# Side-chain substitutions in an antibody Fv against a bacterial ABM domain protein

## The starting design

The target is a bacterial ABM domain-containing protein, possibly shown here as a single domain, and the binder is an antibody Fv with a heavy and a light chain. All structures and outcomes below are computed, and no affinity has been measured.

Target sequence: MVGGLKVILVKAGHEQEFERLFGELRETMREREPGCLLYALLRSQTNSRSYIVQEQYRDQASLDAHETSEHGKIYFPKIRAVLESITVEYFDVVIS

Starting design: VH: EVQLVESGGGLVQPGGSLRLSCAASEITVSRYDMRWVRQAPGKGLEWVSDIDGDSDIYYADSVKGRFSISRDNSKNTMYLQMSDLRAEDTAVYYCARARGWSGDGFDVWGQGTTVTVSS VL: DIQMTQSPASLSASVGDRVTISCQASQDIDKALNWYQHKPGRAPKLLIFDAKLLNTGVPSRFSGSGSGTHFTLTISSLQPEDIATYYCLQGYSTPSTFGGGTKVEIK

Co-folded model of the target and the binder:
């Protein structure tokens, strides 16, 4: 089981567009990524342009399917276009 | 901290052959965009070859017909088969993998393997 | 093929200086421009992708700008560990092409 964390800063004025694009990606993932157990967007209570994505995948193959997905090829470039920064780290799930 | 590890470099005579390997651990080569980049002594970085997520293959003009990129998903390894080696092919060879969110940015690299083509 | 012209070829600056490196593409590449740092004996390191997005773990003193044909990499306050050669790379079309590199040294 693989956990993930994305830390995101959205370009000023693009917050609503980012949330819309993320919502579309998430709905598509619900249909096409059965190995994705969690994909949640959280907005900072103190910085409205700062977000976290919480991720969980059944196994490494499920994370690979996400990263190389056809829907990712559509949505990842669109999401990148509205970001100022992004950092990504993946983790072993120790306790769940 | 995963890693790509190149191997198979060495000293070879002009016209000779070598196969470079790029072995991945804790990350996957299958369906990812993968790349070879080289640096000759005293020169800049030069792109050599790509194999993309759909297994389409691309080469620099300087190596077309002599080099062959491939991957073996069962061994989680990418290869560069080099034939008809020339002095100009002397370089450190790096392999790299992209991530989906970085587009054409290759953010995972090996530490390189040295190929020396000399009489 | 898309040619990438990088300038200057080398520069020398003091710790704390603002450093700017240029990259010019022979045709419009939109935002498909990446910046790499390369130190002798080390793997290349991705600094910036999509012209201006900072890669994970890269210090915030690095920034990228530009689109189309003209791009810059800026180091807002040069540090000793920033001694390296910097390369731009276009990913707009195959073959991908590096700029000639910019060697940055400390005075």
């Amino acid at each position: 089981m693989v956990g993930g964390l994305k830390v995101i800063l959205v370009k000023a004025g693009h917050e609503q567009e980012f949330e819309r694009l993320f919502g579309e990606l998430r709905e598509t993932m619900r249909e096409r990524e059965p190995g994705c157990l969690l994909y949640a967007l959280l907005r900072s209570q103190t910085n409205s342009r700062s977000y976290i994505v919480q991720e969980q995948y059944r196994d490494q193959a499920s994370l690979d399917a996400h990263e190389t997905s056809e829907h990712g090829k559509i949505y990842f470039p669109k999401i990148r276009a509205v970001l100022e920064s992004i950092t990504v780290e993946y983790f072993d799930v120790v306790i769940s | 901290e995963v890693q790509l590890v190149e191997s198979g470099g060495g000293l070879v005579q002009p016209g000779g052959s070598l196969r470079l390997s790029c072995a991945a651990s804790e990350i996957t080569v299958s369906r990812y965009d993968m790349r070879w980049v080289r640096q000759a002594p005293g020169k800049g970085l030069e792109w050599v070859s790509d194999i993309d997520g759909d297994s389409d293959i691309y080469y620099a003009d300087s190596v077309k017909g002599r080099f062959s990129i491939s991957r073996d998903n069962s061994k989680n390894t990418m290869y560069l088969q080099m034939s008809d080696l020339r002095a100009e092919d002397t370089a450190v060879y790096y392999c790299a993998r992209a991530r989906g969110w970085s587009g054409d940015g290759f953010d995972v690299w090996g530490q390189g393997t040295t190929v020396t083509v000399s009489s | 093929d898309i040619q990438m012209t990088q300038s200057p070829a080398s520069l020398s600056a003091s710790v704390g200086d603002r450093v700017t490196i240029s990259c010019q593409a022979s045709q419009d590449i939109d935002k498909a421009l990446n910046w790499y740092q390369h130190k002798p004996g080390r793997a290349p390191k991705l600094l910036i992708f999509d012209a201006k997005l900072l890669n994970t773990g890269v210090p915030s003193r690095f920034s990228g700008s530009g689109s189309g044909t003209h791009f810059t990499l800026t180091i807002s306050s040069l540090q000793p560990e920033d001694i390296a050669t910097y390369y731009c790379l276009q990913g707009y079309s195959t073959p991908s092409t590096f700029g000639g590199g910019t060697k940055v040294e400390i005075k």

Numbering runs sequentially along each chain rather than following an antibody scheme. Binder residues are marked heavy or light, and all others belong to the target.

The heavy chain lies against a helical stretch of the target. Heavy T28 hydrogen bonds to D64, heavy Y32 to D64 and E67, and heavy R31 rests against T68. Heavy D54 forms a salt bridge with K73, close to the like-charged E70. Heavy W101 touches E67 and hydrogen bonds through its backbone to R80.

The light chain continues the interface toward a target strand. Light D50 forms a salt bridge with R80, light L53 leans on the same arginine, and light T56 hydrogen bonds to the backbone of V88. Light K31 and light K52 sit near K11, in a target loop.

## CDR-H1 and CDR-L1

The first mutant, heavy Y32W, replaces the tyrosine that hydrogen bonds to D64 and E67 and lies against both and T68. Predicted binding is greatly reduced. The mutant cannot be placed reliably on the target. Tryptophan is aromatic but larger and has no hydroxyl, so it probably cannot reproduce the tyrosine's fit.

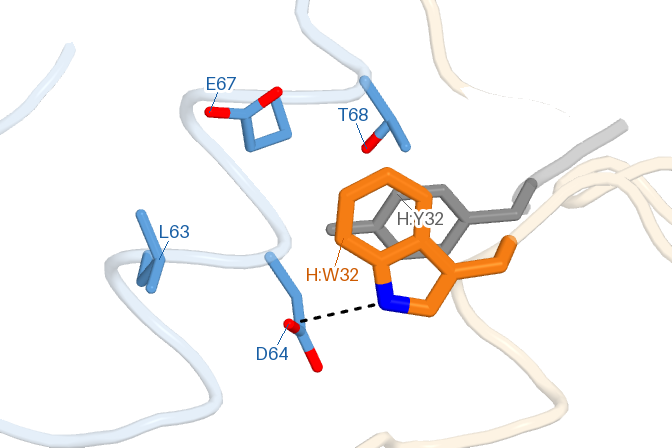
Heavy Y32W beside target L63, D64, E67 and T68, with the old side chain in gray, the new one in orange and target residues in blue. These views use one predicted model apiece and draw its polar contacts as dashes; the description keeps to bonds found in a majority of the models.

Heavy Y32L puts a smaller, aliphatic side chain against the same acidic patch. Again predicted binding is sharply reduced, and no dependable binding mode emerges. Leucine offers the carboxylates no hydrogen bond, which suggests that hydrophobic bulk is not enough here.

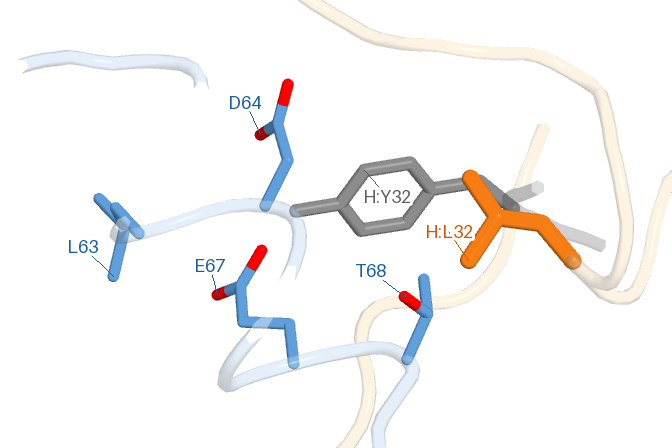
Heavy Y32L with target L63, D64, E67 and T68.

Light K31V removes a CDR-L1 lysine that lies near the target's K11. Predicted binding is improved, and this mutant becomes the best design so far. The valine makes no persistent target contact, while heavy W101 gains one with I86. The likely benefit is relief of repulsion between the positive charges.

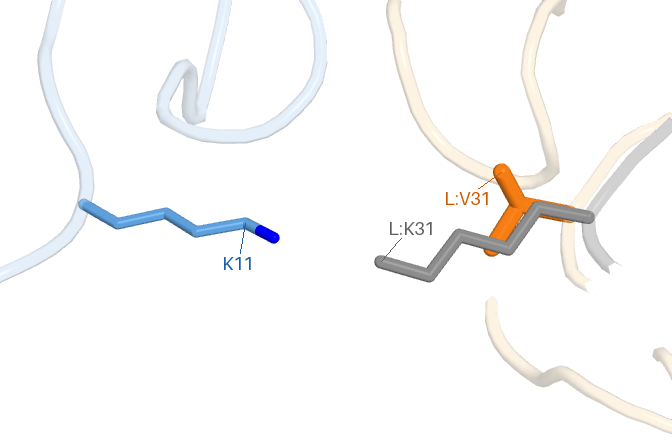
Light K31V with target K11.

On that background, heavy R31F exchanges the arginine resting on T68 for an aromatic ring. Predicted binding is reduced. The phenylalanine touches D64, A65 and T68, and heavy T28 trades its packing against D64 for a backbone hydrogen bond. Despite its wider contact, a nonpolar ring may suit this acidic helix less well than a positive charge does.

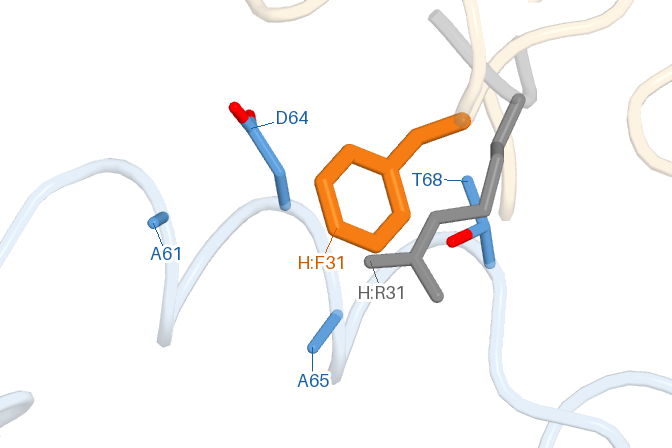
Heavy R31F with target A61, D64, A65 and T68.

## CDR-L2, the adjoining framework and CDR-H1

Light K52Y replaces the other lysine near K11, this one in CDR-L2. The substitution improves predicted binding and is carried forward with light K31V. The tyrosine lies against K11 and hydrogen bonds to it and to the backbone of L83, and light L53 now reaches S85. A repulsive pairing appears to have become an attractive one, with a neutral side chain providing both a flat surface and a polar tip.

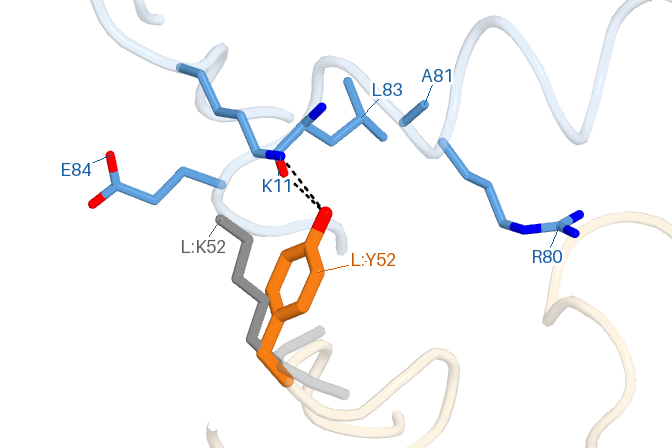
Light K52Y with target K11, R80, A81, L83 and E84.

Heavy Y32N tests a small polar residue in place of the tyrosine that bonds to D64 and E67. Predicted binding is strongly reduced, leaving the Fv's position uncertain. Asparagine can donate hydrogen bonds but is much shorter. Together with the tryptophan and leucine mutants, this suggests that the site needs tyrosine's particular combination of ring, reach and hydroxyl.

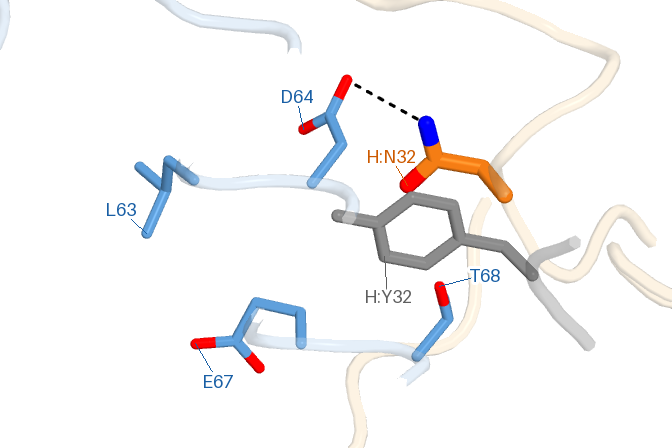
Heavy Y32N with target L63, D64, E67 and T68.

Light F49R alters a framework residue that only grazes R80 and I86. Predicted binding is reduced by a wide margin, and no trustworthy complex is obtained. A positive charge beside R80 could repel it or compete for light D50. The phenylalanine may also support the neighboring loops more than its light contact implies.

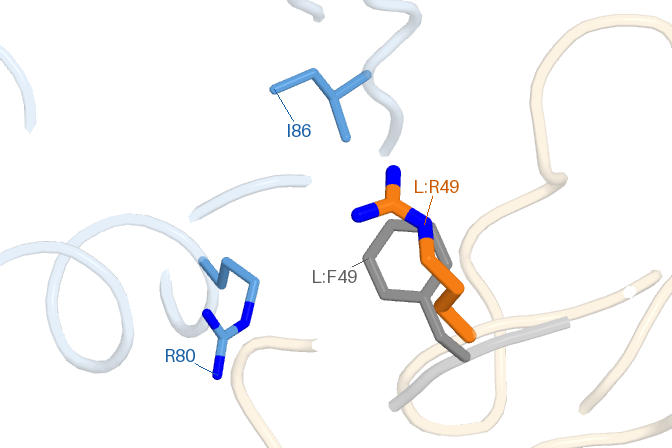
Light F49R, overlaid on the earlier design's pose, with target R80 and I86.

Light Y52W enlarges the ring that meets K11 and the L83 backbone. Predicted binding is essentially unchanged, and the tyrosine stays. Tryptophan touches K11 and A81 and keeps the bond to L83, but not the hydrogen bond to K11. Heavy W101 also loses contact with I79, and light T56 its bond to V88. The added surface may roughly offset these losses.

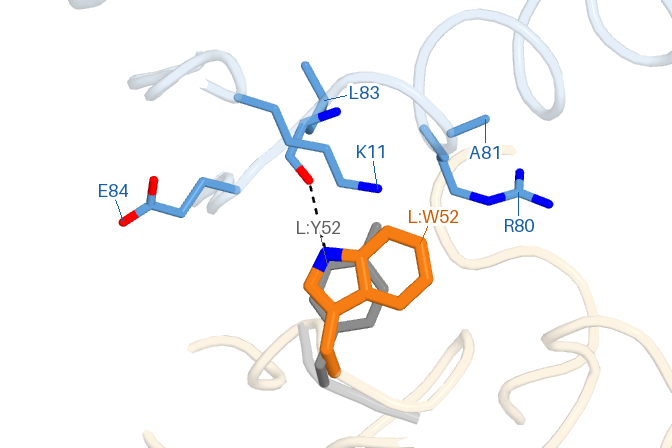
Light Y52W with target K11, R80, A81, L83 and E84.

## CDR-L3 and CDR-H1

Light S96L changes a CDR-L3 serine that has no lasting contact with the target. Predicted binding is improved, so the substitution joins light K31V/K52Y in the best design so far. The leucine does not engage the target either. Heavy W101, however, regains its backbone hydrogen bond to R80, which had lapsed, and loses contact with K6 and I79. An indirect effect on the seating of CDR-H3 is plausible, though the contacts do not establish it.

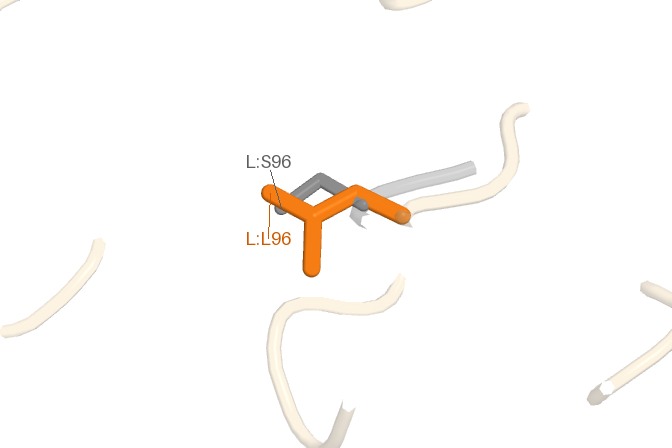
Light S96L, with no target residue close enough to be drawn.

Heavy R31F is tried again on this background, where the arginine both touches T68 and hydrogen bonds to it. This time predicted binding is greatly reduced. The ring again meets D64, A65 and T68, while heavy W101 shifts from V88 toward K6 and I79. Giving up the hydrogen bond may explain why the same substitution now costs more.

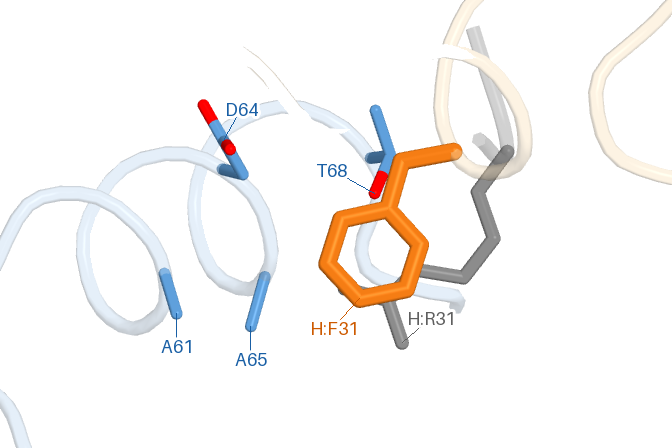
Heavy R31F with target A61, D64, A65 and T68.

## CDR-L2

Light L53V shortens a side chain that lies against R80, L83 and S85. Predicted binding is severely reduced, with no reliable placement of the Fv. Valine is also hydrophobic, but it branches closer to the backbone and probably cannot span the surface between helix and strand.

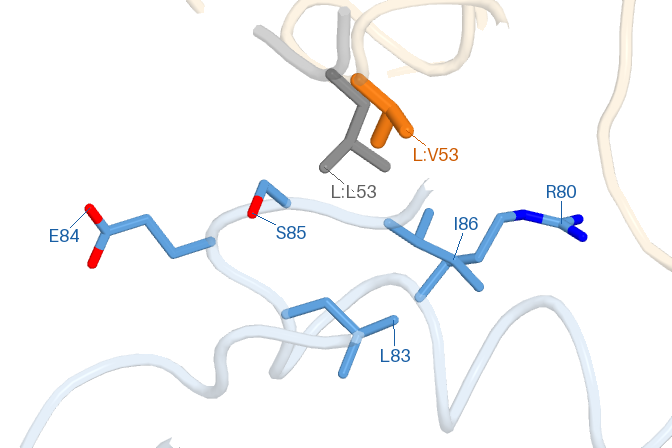
Light L53V with target R80, L83, E84, S85 and I86.

Light D50Q neutralizes the aspartate in the salt bridge with R80. The result is a large reduction in predicted binding. Glutamine still touches R80 and hydrogen bonds to it, but heavy W101 loses V88, and heavy T28 and R31 make new contacts around D64. A neutral hydrogen bond appears to be a poor replacement for the charge pair.

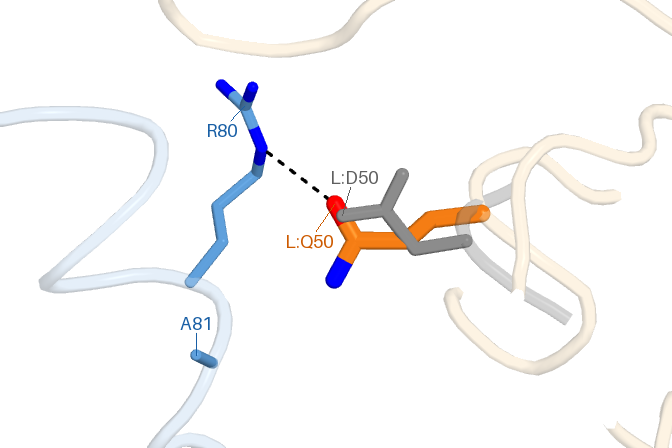
Light D50Q with target R80 and A81.

Light Y52F removes just the hydroxyl from the tyrosine, which in the best design so far hydrogen bonds to K11 and the backbones of R80 and L83. Predicted binding is reduced. The ring still rests on K11 and light L53 gains contact with I86, but the hydrogen bonds at light position 52 are gone. Since tryptophan keeps a bond to L83 and is tolerated, the site seems to favor a ring that carries a donor.

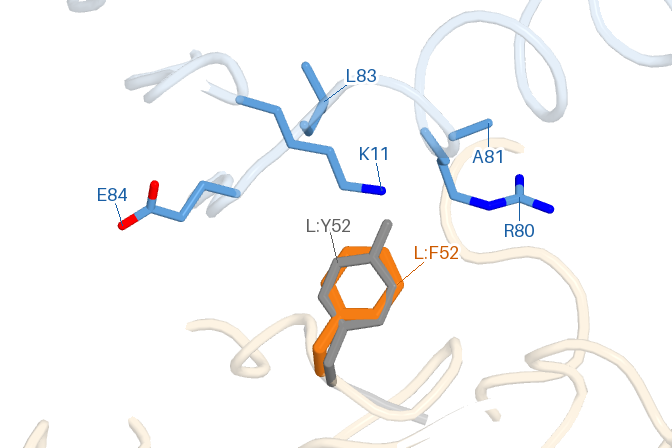
Light Y52F with target K11, R80, A81, L83 and E84.

## CDR-H3 and the surroundings of R80

Heavy G100V adds a side chain to a CDR-H3 glycine that brushes E67, F76 and R80. Predicted binding is reduced. The valine contacts F76 and its backbone bonds to R80, but heavy W101 loses its own bond to R80 and light L53 no longer touches that arginine. The added bulk probably disturbs a closely fitted arrangement.

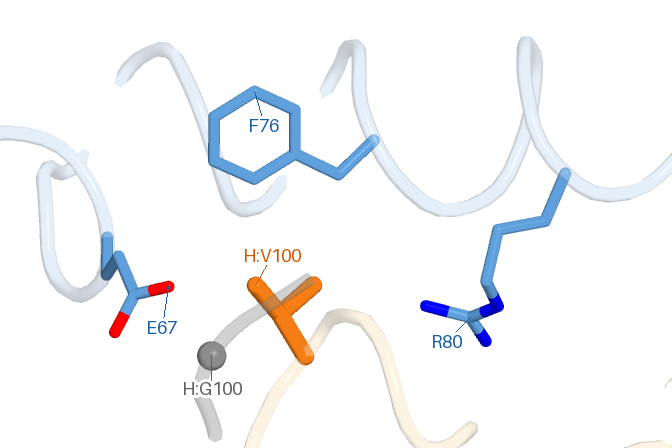
Heavy G100V with target E67, F76 and R80.

Heavy G100R places a long, positive side chain at the same glycine. Here predicted binding is greatly reduced. The arginine reaches T68 and K73, bringing like charges together. Its backbone takes over the bond to R80 from heavy W101, which also loses V88. Repulsion from K73 likely adds to the crowding inferred for valine.

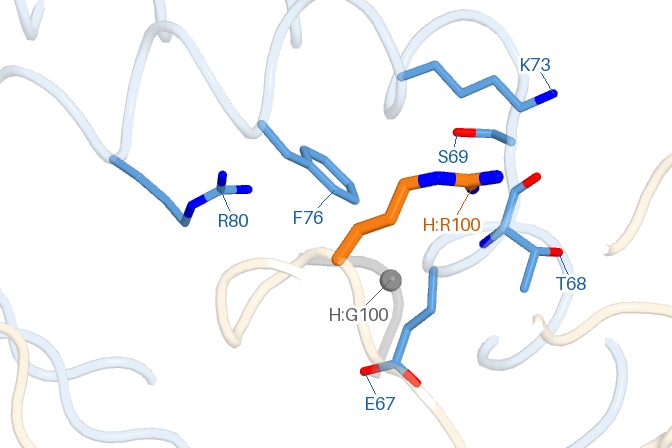
Heavy G100R with target E67, T68, S69, K73, F76 and R80.

Light D50F replaces the salt-bridge partner of R80 with an aromatic ring. Predicted binding is much reduced. The phenylalanine lies against P77 and R80, while heavy W101 loses its R80 bond and its contact with V88. Neither glutamine nor phenylalanine stands in for aspartate, which points to the negative charge as the important feature.

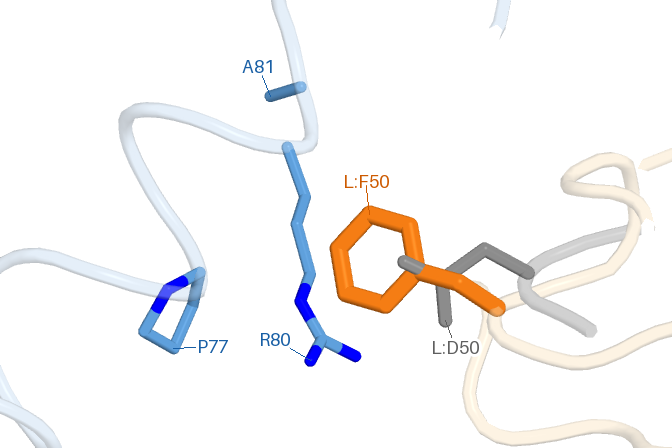
Light D50F with target P77, R80 and A81.

Heavy R97D reverses the charge of an arginine at the base of CDR-H3 that has only marginal contact with E67. Predicted binding is strongly reduced. The aspartate has no stable target contact, and heavy T28 and R31 make new contacts around D64. Direct contacts explain little here, but the arginine may complement the acidic helix from a distance or help hold the loop's shape.

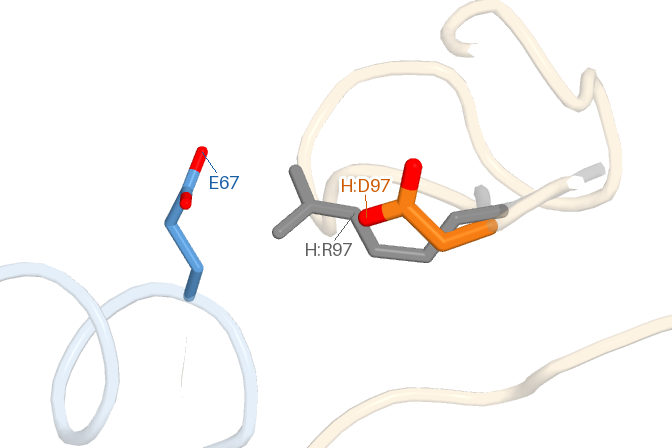
Heavy R97D with target E67.

## The resulting complex

The best design overall carries light K31V/K52Y/S96L and an unaltered heavy chain. Its predicted binding is greatly improved over the start, and its interface is modelled with confidence.

Final design: VH: EVQLVESGGGLVQPGGSLRLSCAASEITVSRYDMRWVRQAPGKGLEWVSDIDGDSDIYYADSVKGRFSISRDNSKNTMYLQMSDLRAEDTAVYYCARARGWSGDGFDVWGQGTTVTVSS VL: DIQMTQSPASLSASVGDRVTISCQASQDIDVALNWYQHKPGRAPKLLIFDAYLLNTGVPSRFSGSGSGTHFTLTISSLQPEDIATYYCLQGYSTPLTFGGGTKVEIK

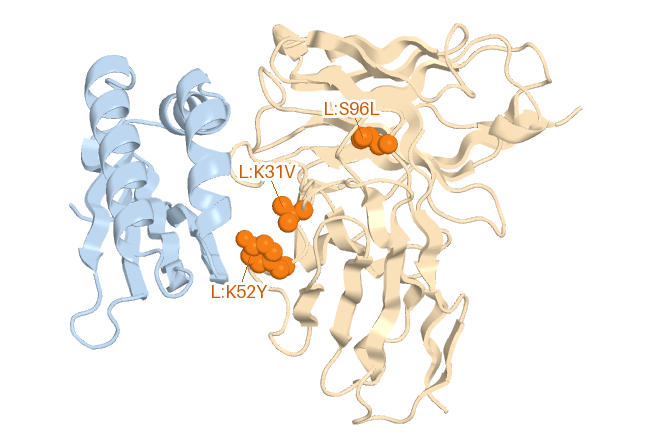
The whole final complex, with the target in pale blue, the binder in pale orange and side chains that differ from the start as orange spheres.

## What the target wants from a binder

At the acidic helix around D64, E67 and T68, the predictions favor tyrosine at heavy 32 over larger, aliphatic or small polar replacements. They also favor keeping the arginines at heavy 31 and 97.

Around R80, they favor a negative charge at light 50, leucine's reach at light 53, phenylalanine at light 49 and glycine at heavy 100. Heavy W101 bonds to R80 and covers F76, I86 and V88, while heavy T28, heavy D54 and light T56 add polar contacts. These last four positions were not varied, so their requirements remain untested.

Near K11, the predictions favor neutral side chains: valine at light 31, and at light 52 an aromatic ring with a hydrogen-bond donor, either tyrosine or tryptophan. Away from the target, leucine is preferred to serine at light 96, apparently through an indirect effect.

The changes to avoid are positive charges beside K11, K73 or R80, added bulk at heavy 100, and nonpolar rings that gain surface contact at the cost of a hydrogen bond or salt bridge.